Student: How can a nanobody grip a site where hydrophobic side chains on β-strands lie near a helix carrying both positive and negative charges?

The target is an ACT domain-containing protein: MIIKQLSIFLENKSGRLTEVTAVLGKNNINITALSVADTSEYGILRLIVSSPEKAVELLKEAGFSVSLTNVICIVVPHKPGALYKALEIFSKENISIEYMYAFEMNGKASVIMKVTDIDSSISILKKHKLELLKANDVYTI

The starting nanobody is: QLQLVESGGGLVQAGGSMRLSCAASRNIDGYTMGWHRQAPGKQRELVAKIYDKYAEYADSVKGRFTISRDNTKNTVYLQMNSLKVEDTAVYYCAALDMEYFERYWGQGTQVTVSS

Folding the sequences together gives this model.
């Protein structure tokens, strides 16, 4: 249930994103999902990739400041109100979401989430019968 | 909260060597540590950084400068060899927290290379 996300610090964003994708592409590492968190001074590129540990080492070797971040992925039906109902569970259980981003997989919305207390959050969400993806299912789209 | 204090700067003749130190107020294992420099009237530029077993250098210093760290002393070093007048700048120690990507700066130390 714990998914390894790449978190990449981008100090000069022009051209650095292209370089990241070039490194990954040269090494046949697929990108399932991405998000950019941006300020005027730097950016954080968040990636879900097919081989996260391999990707981290390749990007470190290429000079990037990169780490693996533990995240979860919930699956919600592709219909109005489905995300709201899922997020109600987070609110009710006081699960803090630091950030989230979504992608479509198999006709469903998949939502990547960084939560503050990941192990307890997984246990709580499973009790509420929320669908959580396994890491291998996310890496191999 | 993370504090960085540089030392070891000063005056040196061209062709000489100098070693800068940066003492951190706590353990540096989870940080990308680096040295930046700012010459008068110029923008601050990355000189060298080290994270895990990987070091990266600016092209202008590659082969002359070496970054290293001693995690038991919470200290990062910059060994500067074959110094040039163009290396004259204020040198800043920097840390990047690899979990939350917060950046911390030292106050800087002056390096002056005379011809």

Tutor: It has to cover nonpolar surface while leaving polar groups a partner or access to water. All structures and outcomes here are computed, not measured. Numbering runs sequentially along each chain, not by an antibody scheme, and each variant is compared with its parent, the best design so far.

Student: In the binder's CDR2, D52 forms a salt bridge with target K60 but lies near target E57, while E56 rests against target G63. What does D52E+E56Y do?

Tutor: It is expected to enhance affinity greatly, and becomes the parent. E52 keeps the salt bridge without the close approach to E57, Y56 still covers G63, and binder F101 gains contact with target I8. The longer acid may place its charge better, and a ring may suit the exposed backbone at a glycine, but neither change can be credited alone.

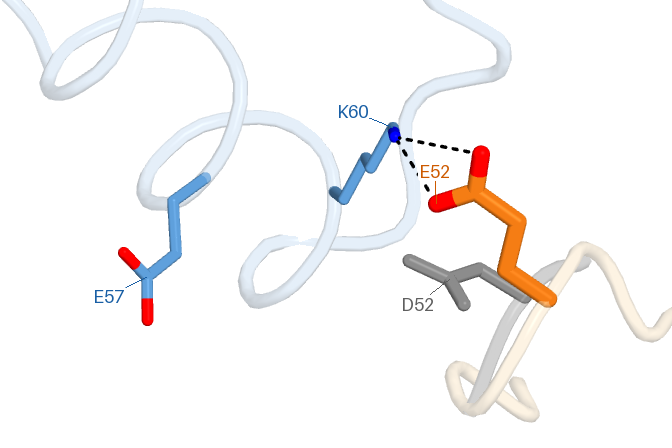
D52E beside target E57 and K60, with the old side chain gray, the new one orange and target residues blue. The close-ups each come from a single predicted structure, whose polar contacts are dashed; the text goes by what most predictions agree on, which may be fewer bonds.

Student: In CDR3, L96 touches target F9, and F101 touches target S7, I8, F9 and I44. What about L96P+F101L?

Tutor: The predicted effect is strongly negative. No reliable binding pose emerges, so the new contacts are unknown. Proline may distort the loop, and leucine may cover less of the strands.

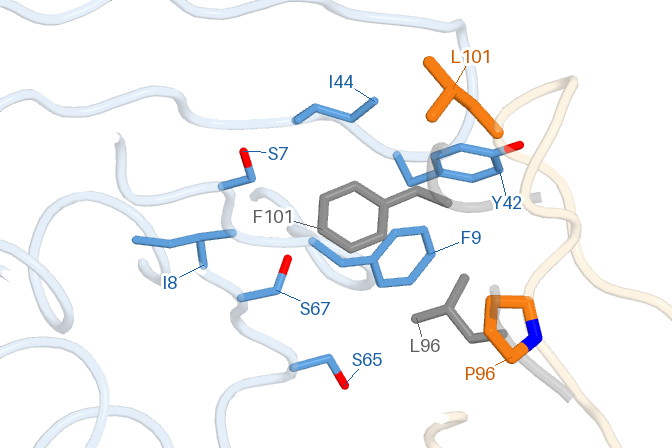
L96P+F101L laid onto the parent's pose, near target S7, I8, F9 and I44.

Student: Binder Y51, in CDR2, lies against target K60. How does Y51L fare?

Tutor: It is expected to enhance affinity and is carried forward. L51 still meets K60, and binder E52 now packs there too, although F101 loses target I8 and binder R103 loses a salt bridge to target E11. Leucine may fit the lysine's hydrocarbon stem while leaving its neighbor more room.

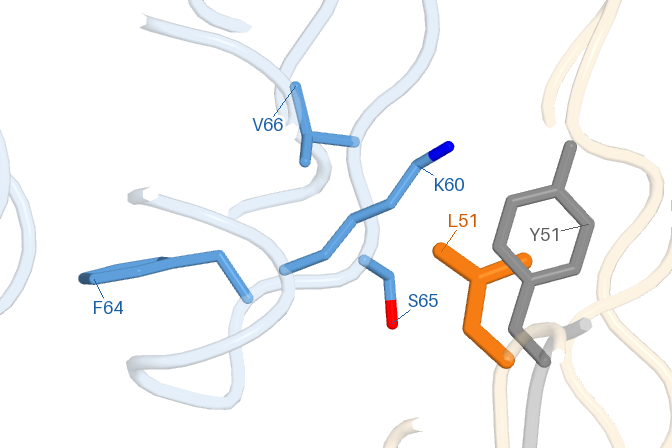
Y51L with target K60, F64, S65 and V66.

Student: In CDR3, Y100 only grazes target E98, while F101 covers target S7, F9 and I44. What follows from Y100R+F101N?

Tutor: A large drop in affinity is predicted. R100 finds no lasting partner, N101 keeps F9 and I44 but loses S7, and binder M98 loses its backbone hydrogen bond to target S67. A small polar amide probably suits this hydrophobic patch poorly, though the arginine may share the blame.

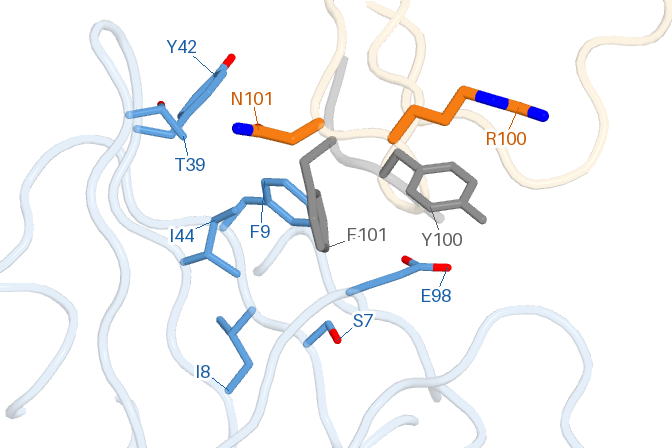
Y100R+F101N with target residues including S7, F9, I44 and E98.

Student: And L96M alone, where the binder's leucine touches target F9?

Tutor: That is expected to reduce affinity. M96 reaches target Y42 as well as F9, binder M98 picks up F9, and F101 gains a backbone hydrogen bond to Y42, but binder L51 leaves target K60. The gains in CDR3 may come at the expense of the fit at CDR2.

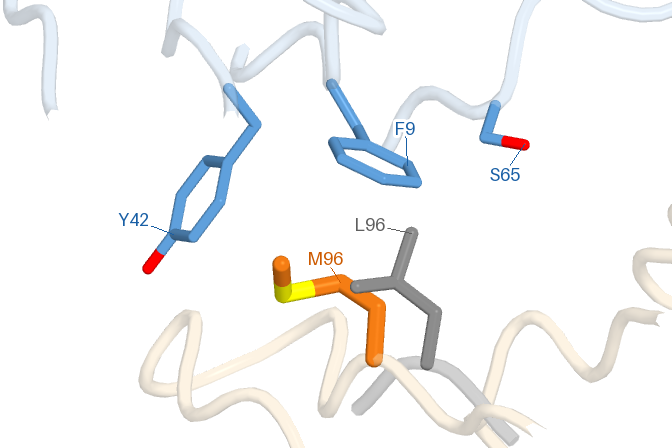
L96M with target F9, Y42 and S65.

Student: Y54 in CDR2 hydrogen-bonds to E57 on the target's helix and lies across K60 and E61. What happens with Y54V?

Tutor: Predicted affinity falls sharply. V54 still touches K60 and E61, but the hydrogen bond is gone. Binder E52 also stops packing against K60, while Y56 gains target A62. Valine seems to offer some packing without tyrosine's reach or polar tip.

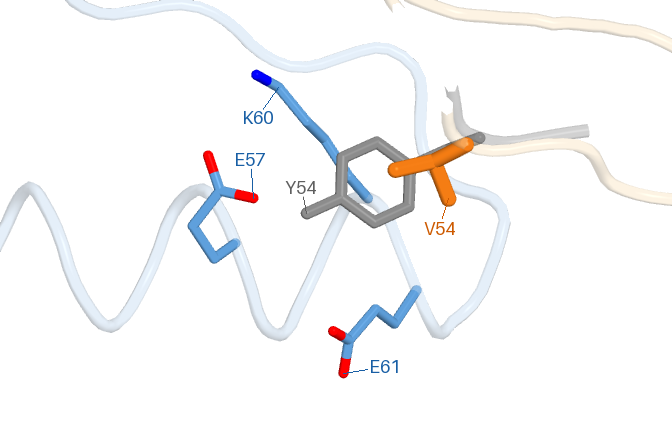
Y54V with target E57, K60 and E61.

Student: Suppose binder L96, next to target F9, becomes aromatic through L96F?

Tutor: The predicted effect is negative. F96 touches target F9 and Y42, M98 and F101 gain the same contacts as with methionine, and binder K49 reaches target E11. However, both L51 and E52 lose their packing against target K60. Either larger residue may shift the nanobody away from the helix, so added contacts need not mean a better fit.

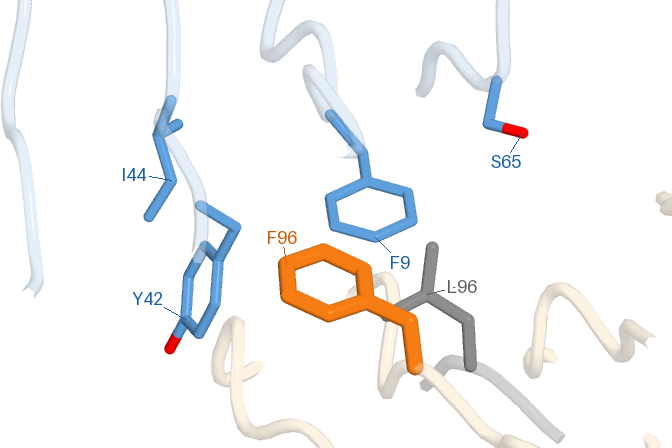
L96F with target F9, Y42, I44 and S65.

Student: What about Y54A, at the binder tyrosine that meets target E57, K60 and E61?

Tutor: It is expected to reduce affinity greatly. A54 retains only the contact with K60. A methyl group presumably cannot span this face of the helix, and it offers E57 no hydrogen bond.

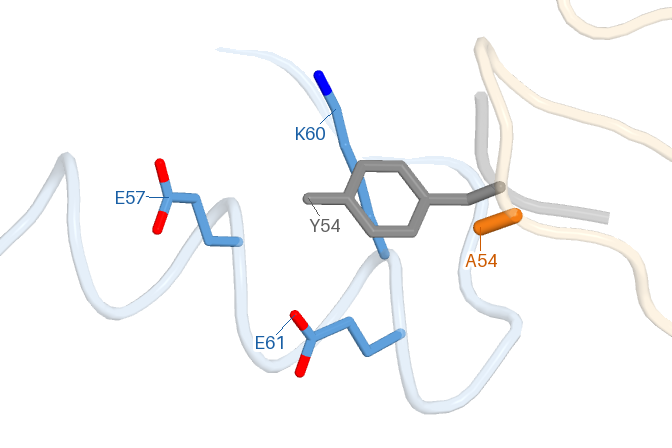
Y54A with target E57, K60 and E61.

Student: T32 in CDR1 touches target S65, and binder F101 sits on target S7, F9 and I44. How does T32M+F101T compare?

Tutor: The predicted effect is large and negative, and the variant cannot be placed on the target with confidence. Losing the aromatic ring is a plausible cause, but its effect cannot be separated from that of the methionine.

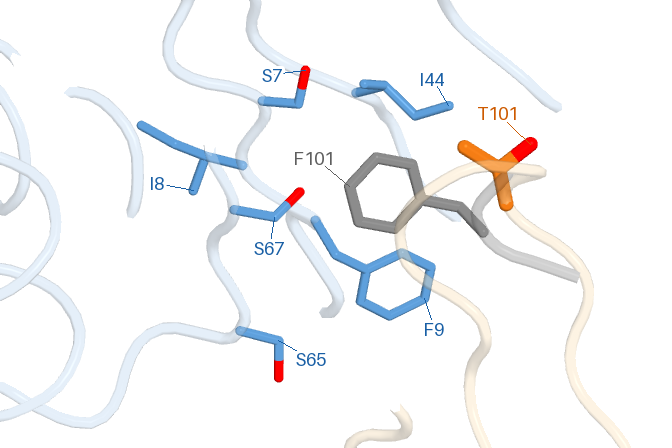
F101T, with the variant laid onto the parent's pose, near target S7, F9 and I44.

Student: What does T32E do by itself, at that same contact with target S65?

Tutor: Its predicted effect is positive, so the parent now carries T32E+Y51L+D52E+E56Y. E32 keeps the contact with S65 and adds a hydrogen bond to it. Binder R103 also trades packing against target F9 for a salt bridge with target E11. A carboxylate is a good acceptor for a serine hydroxyl, which may explain the gain.

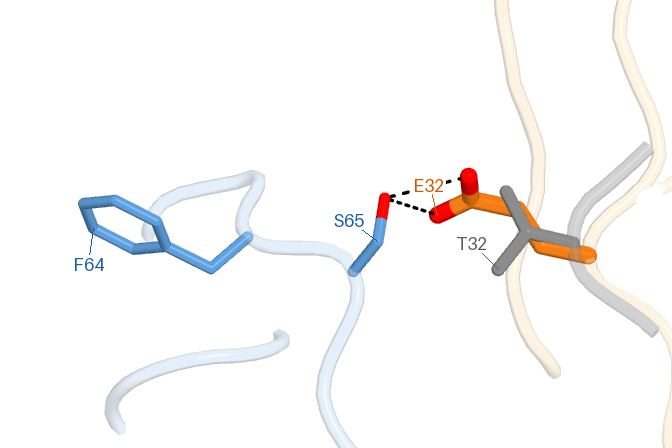
T32E with target F64 and S65.

Student: With binder E32 bonded to target S65 and L51 against target K60, what comes of E32G+L51V?

Tutor: The pair is expected to reduce affinity substantially. G32 makes no stable contact, and V51 leaves K60 and merely brushes S65. Binder F101 and R103 gain target I8 and F9, respectively. Both new residues are probably too short for their former partners, though their shares of the loss are unknown.

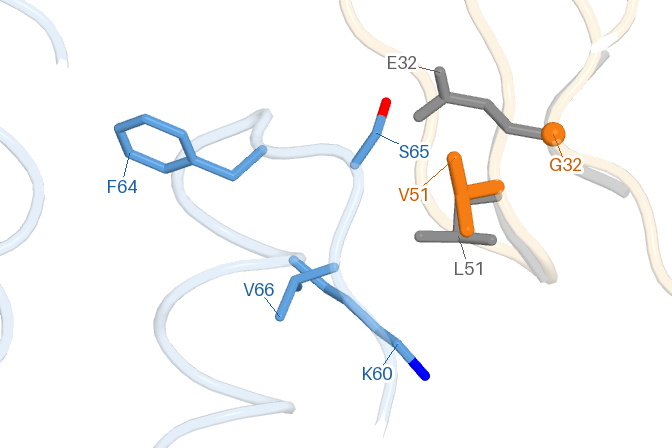
E32G+L51V with target K60, F64, S65 and V66.

Student: Binder Y54 offers a hydrogen bond to target E57 and packing to K60 and E61. How about Y54T?

Tutor: Affinity is expected to fall. T54 touches only K60, and binder E52 loses its packing there. Binder K49 and Y56 gain contacts with target G63 and A62, and some like charges move apart, apparently without compensating. Threonine's hydroxyl likely sits too near the backbone to reach E57.

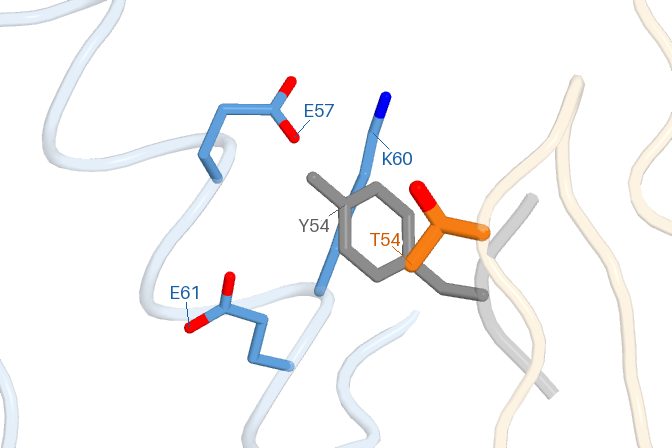
Y54T with target E57, K60 and E61.

Student: In this parent, binder E52 lies near target E57, and both packs against and forms a salt bridge with target K60. What is the effect of E52P?

Tutor: Strongly negative, by prediction. P52 has no persistent target contact, and binder M98 loses its packing against target S67, although K49 and Y56 again gain G63 and A62. Losing the salt bridge probably outweighs any relief from repulsion, and proline may also strain the loop.

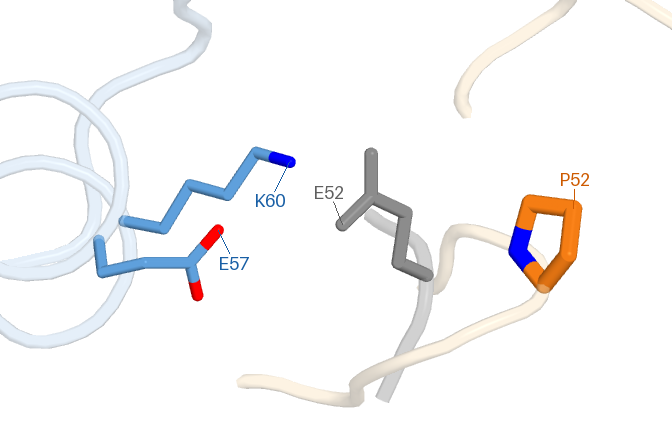
E52P with target E57 and K60.

Student: And F101I, where the binder's ring covers target S7, F9 and I44?

Tutor: This change is expected to reduce affinity. I101 holds on to F9 and I44 but not S7. As a single change, it suggests that hydrophobicity is not enough here, and that the broad, flat ring fits the strands better than a branched chain.

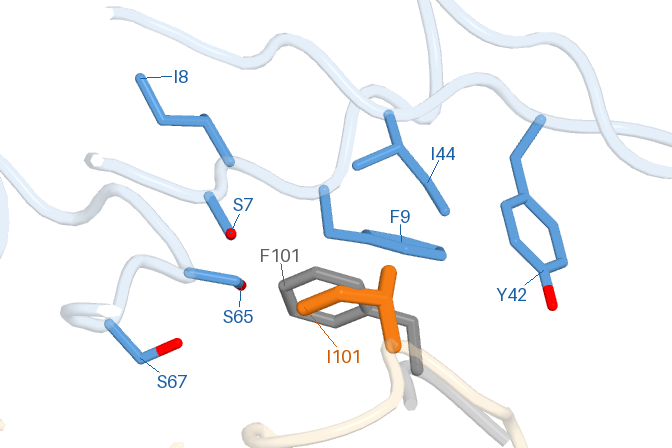
F101I with target residues including S7, F9 and I44.

Student: How does Y54S do, in place of the binder tyrosine's contacts with target E57, K60 and E61?

Tutor: The predicted effect is negative. S54 keeps no steady hold on the target, and binder L51 loses K60. Like the other short replacements, serine probably lacks the reach. The contacts do not explain why serine and threonine cost less than valine and alanine, which also have a different parent.

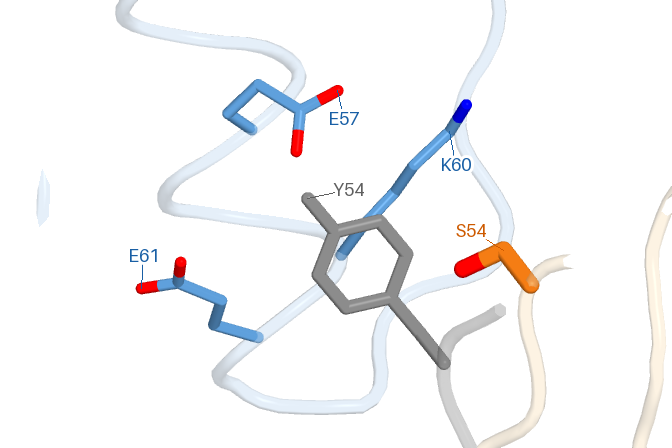
Y54S with target E57, K60 and E61.

Student: Which design comes out best overall?

Tutor: The one carrying T32E+Y51L+D52E+E56Y. Together these changes are expected to enhance affinity greatly over the start, and the interface is modelled with confidence.

Its sequence is: QLQLVESGGGLVQAGGSMRLSCAASRNIDGYEMGWHRQAPGKQRELVAKILEKYAYYADSVKGRFTISRDNTKNTVYLQMNSLKVEDTAVYYCAALDMEYFERYWGQGTQVTVSS

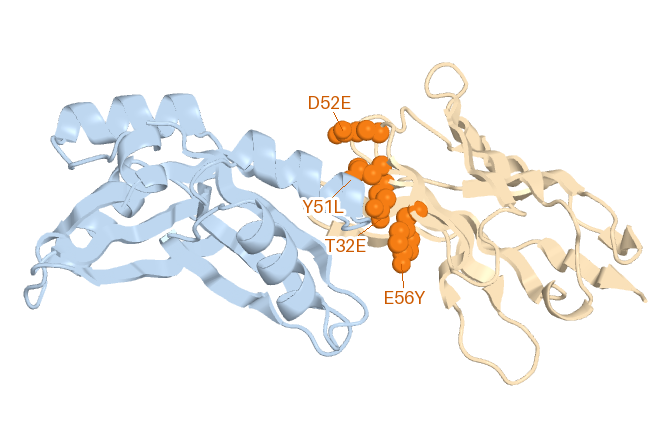
The whole final complex, with the target pale blue, the binder pale orange and the side chains of T32E+Y51L+D52E+E56Y as orange spheres.

Student: So what does this target want from a binder?

Tutor: On the strands, the predictions favor hydrophobic side chains of particular shapes: binder F101 over target S7, F9 and I44, and L96 against F9. Binder M98 lies along target S65 to S67 with a backbone hydrogen bond, though no variant replaces it.

At the helix, they favor surrounding target K60 with an aliphatic L51, an acidic E52 and a long aromatic Y54 that also bonds to target E57. At the target's loop, they favor an acceptor, E32, for S65. Binder Y56 over target G63 is supported only jointly with E52.

They argue against shortening Y54, enlarging L96, giving up the ring at 101, placing proline at 52, or trimming 32 and 51 together. The favored designs keep their hold on the strands and the helix at once.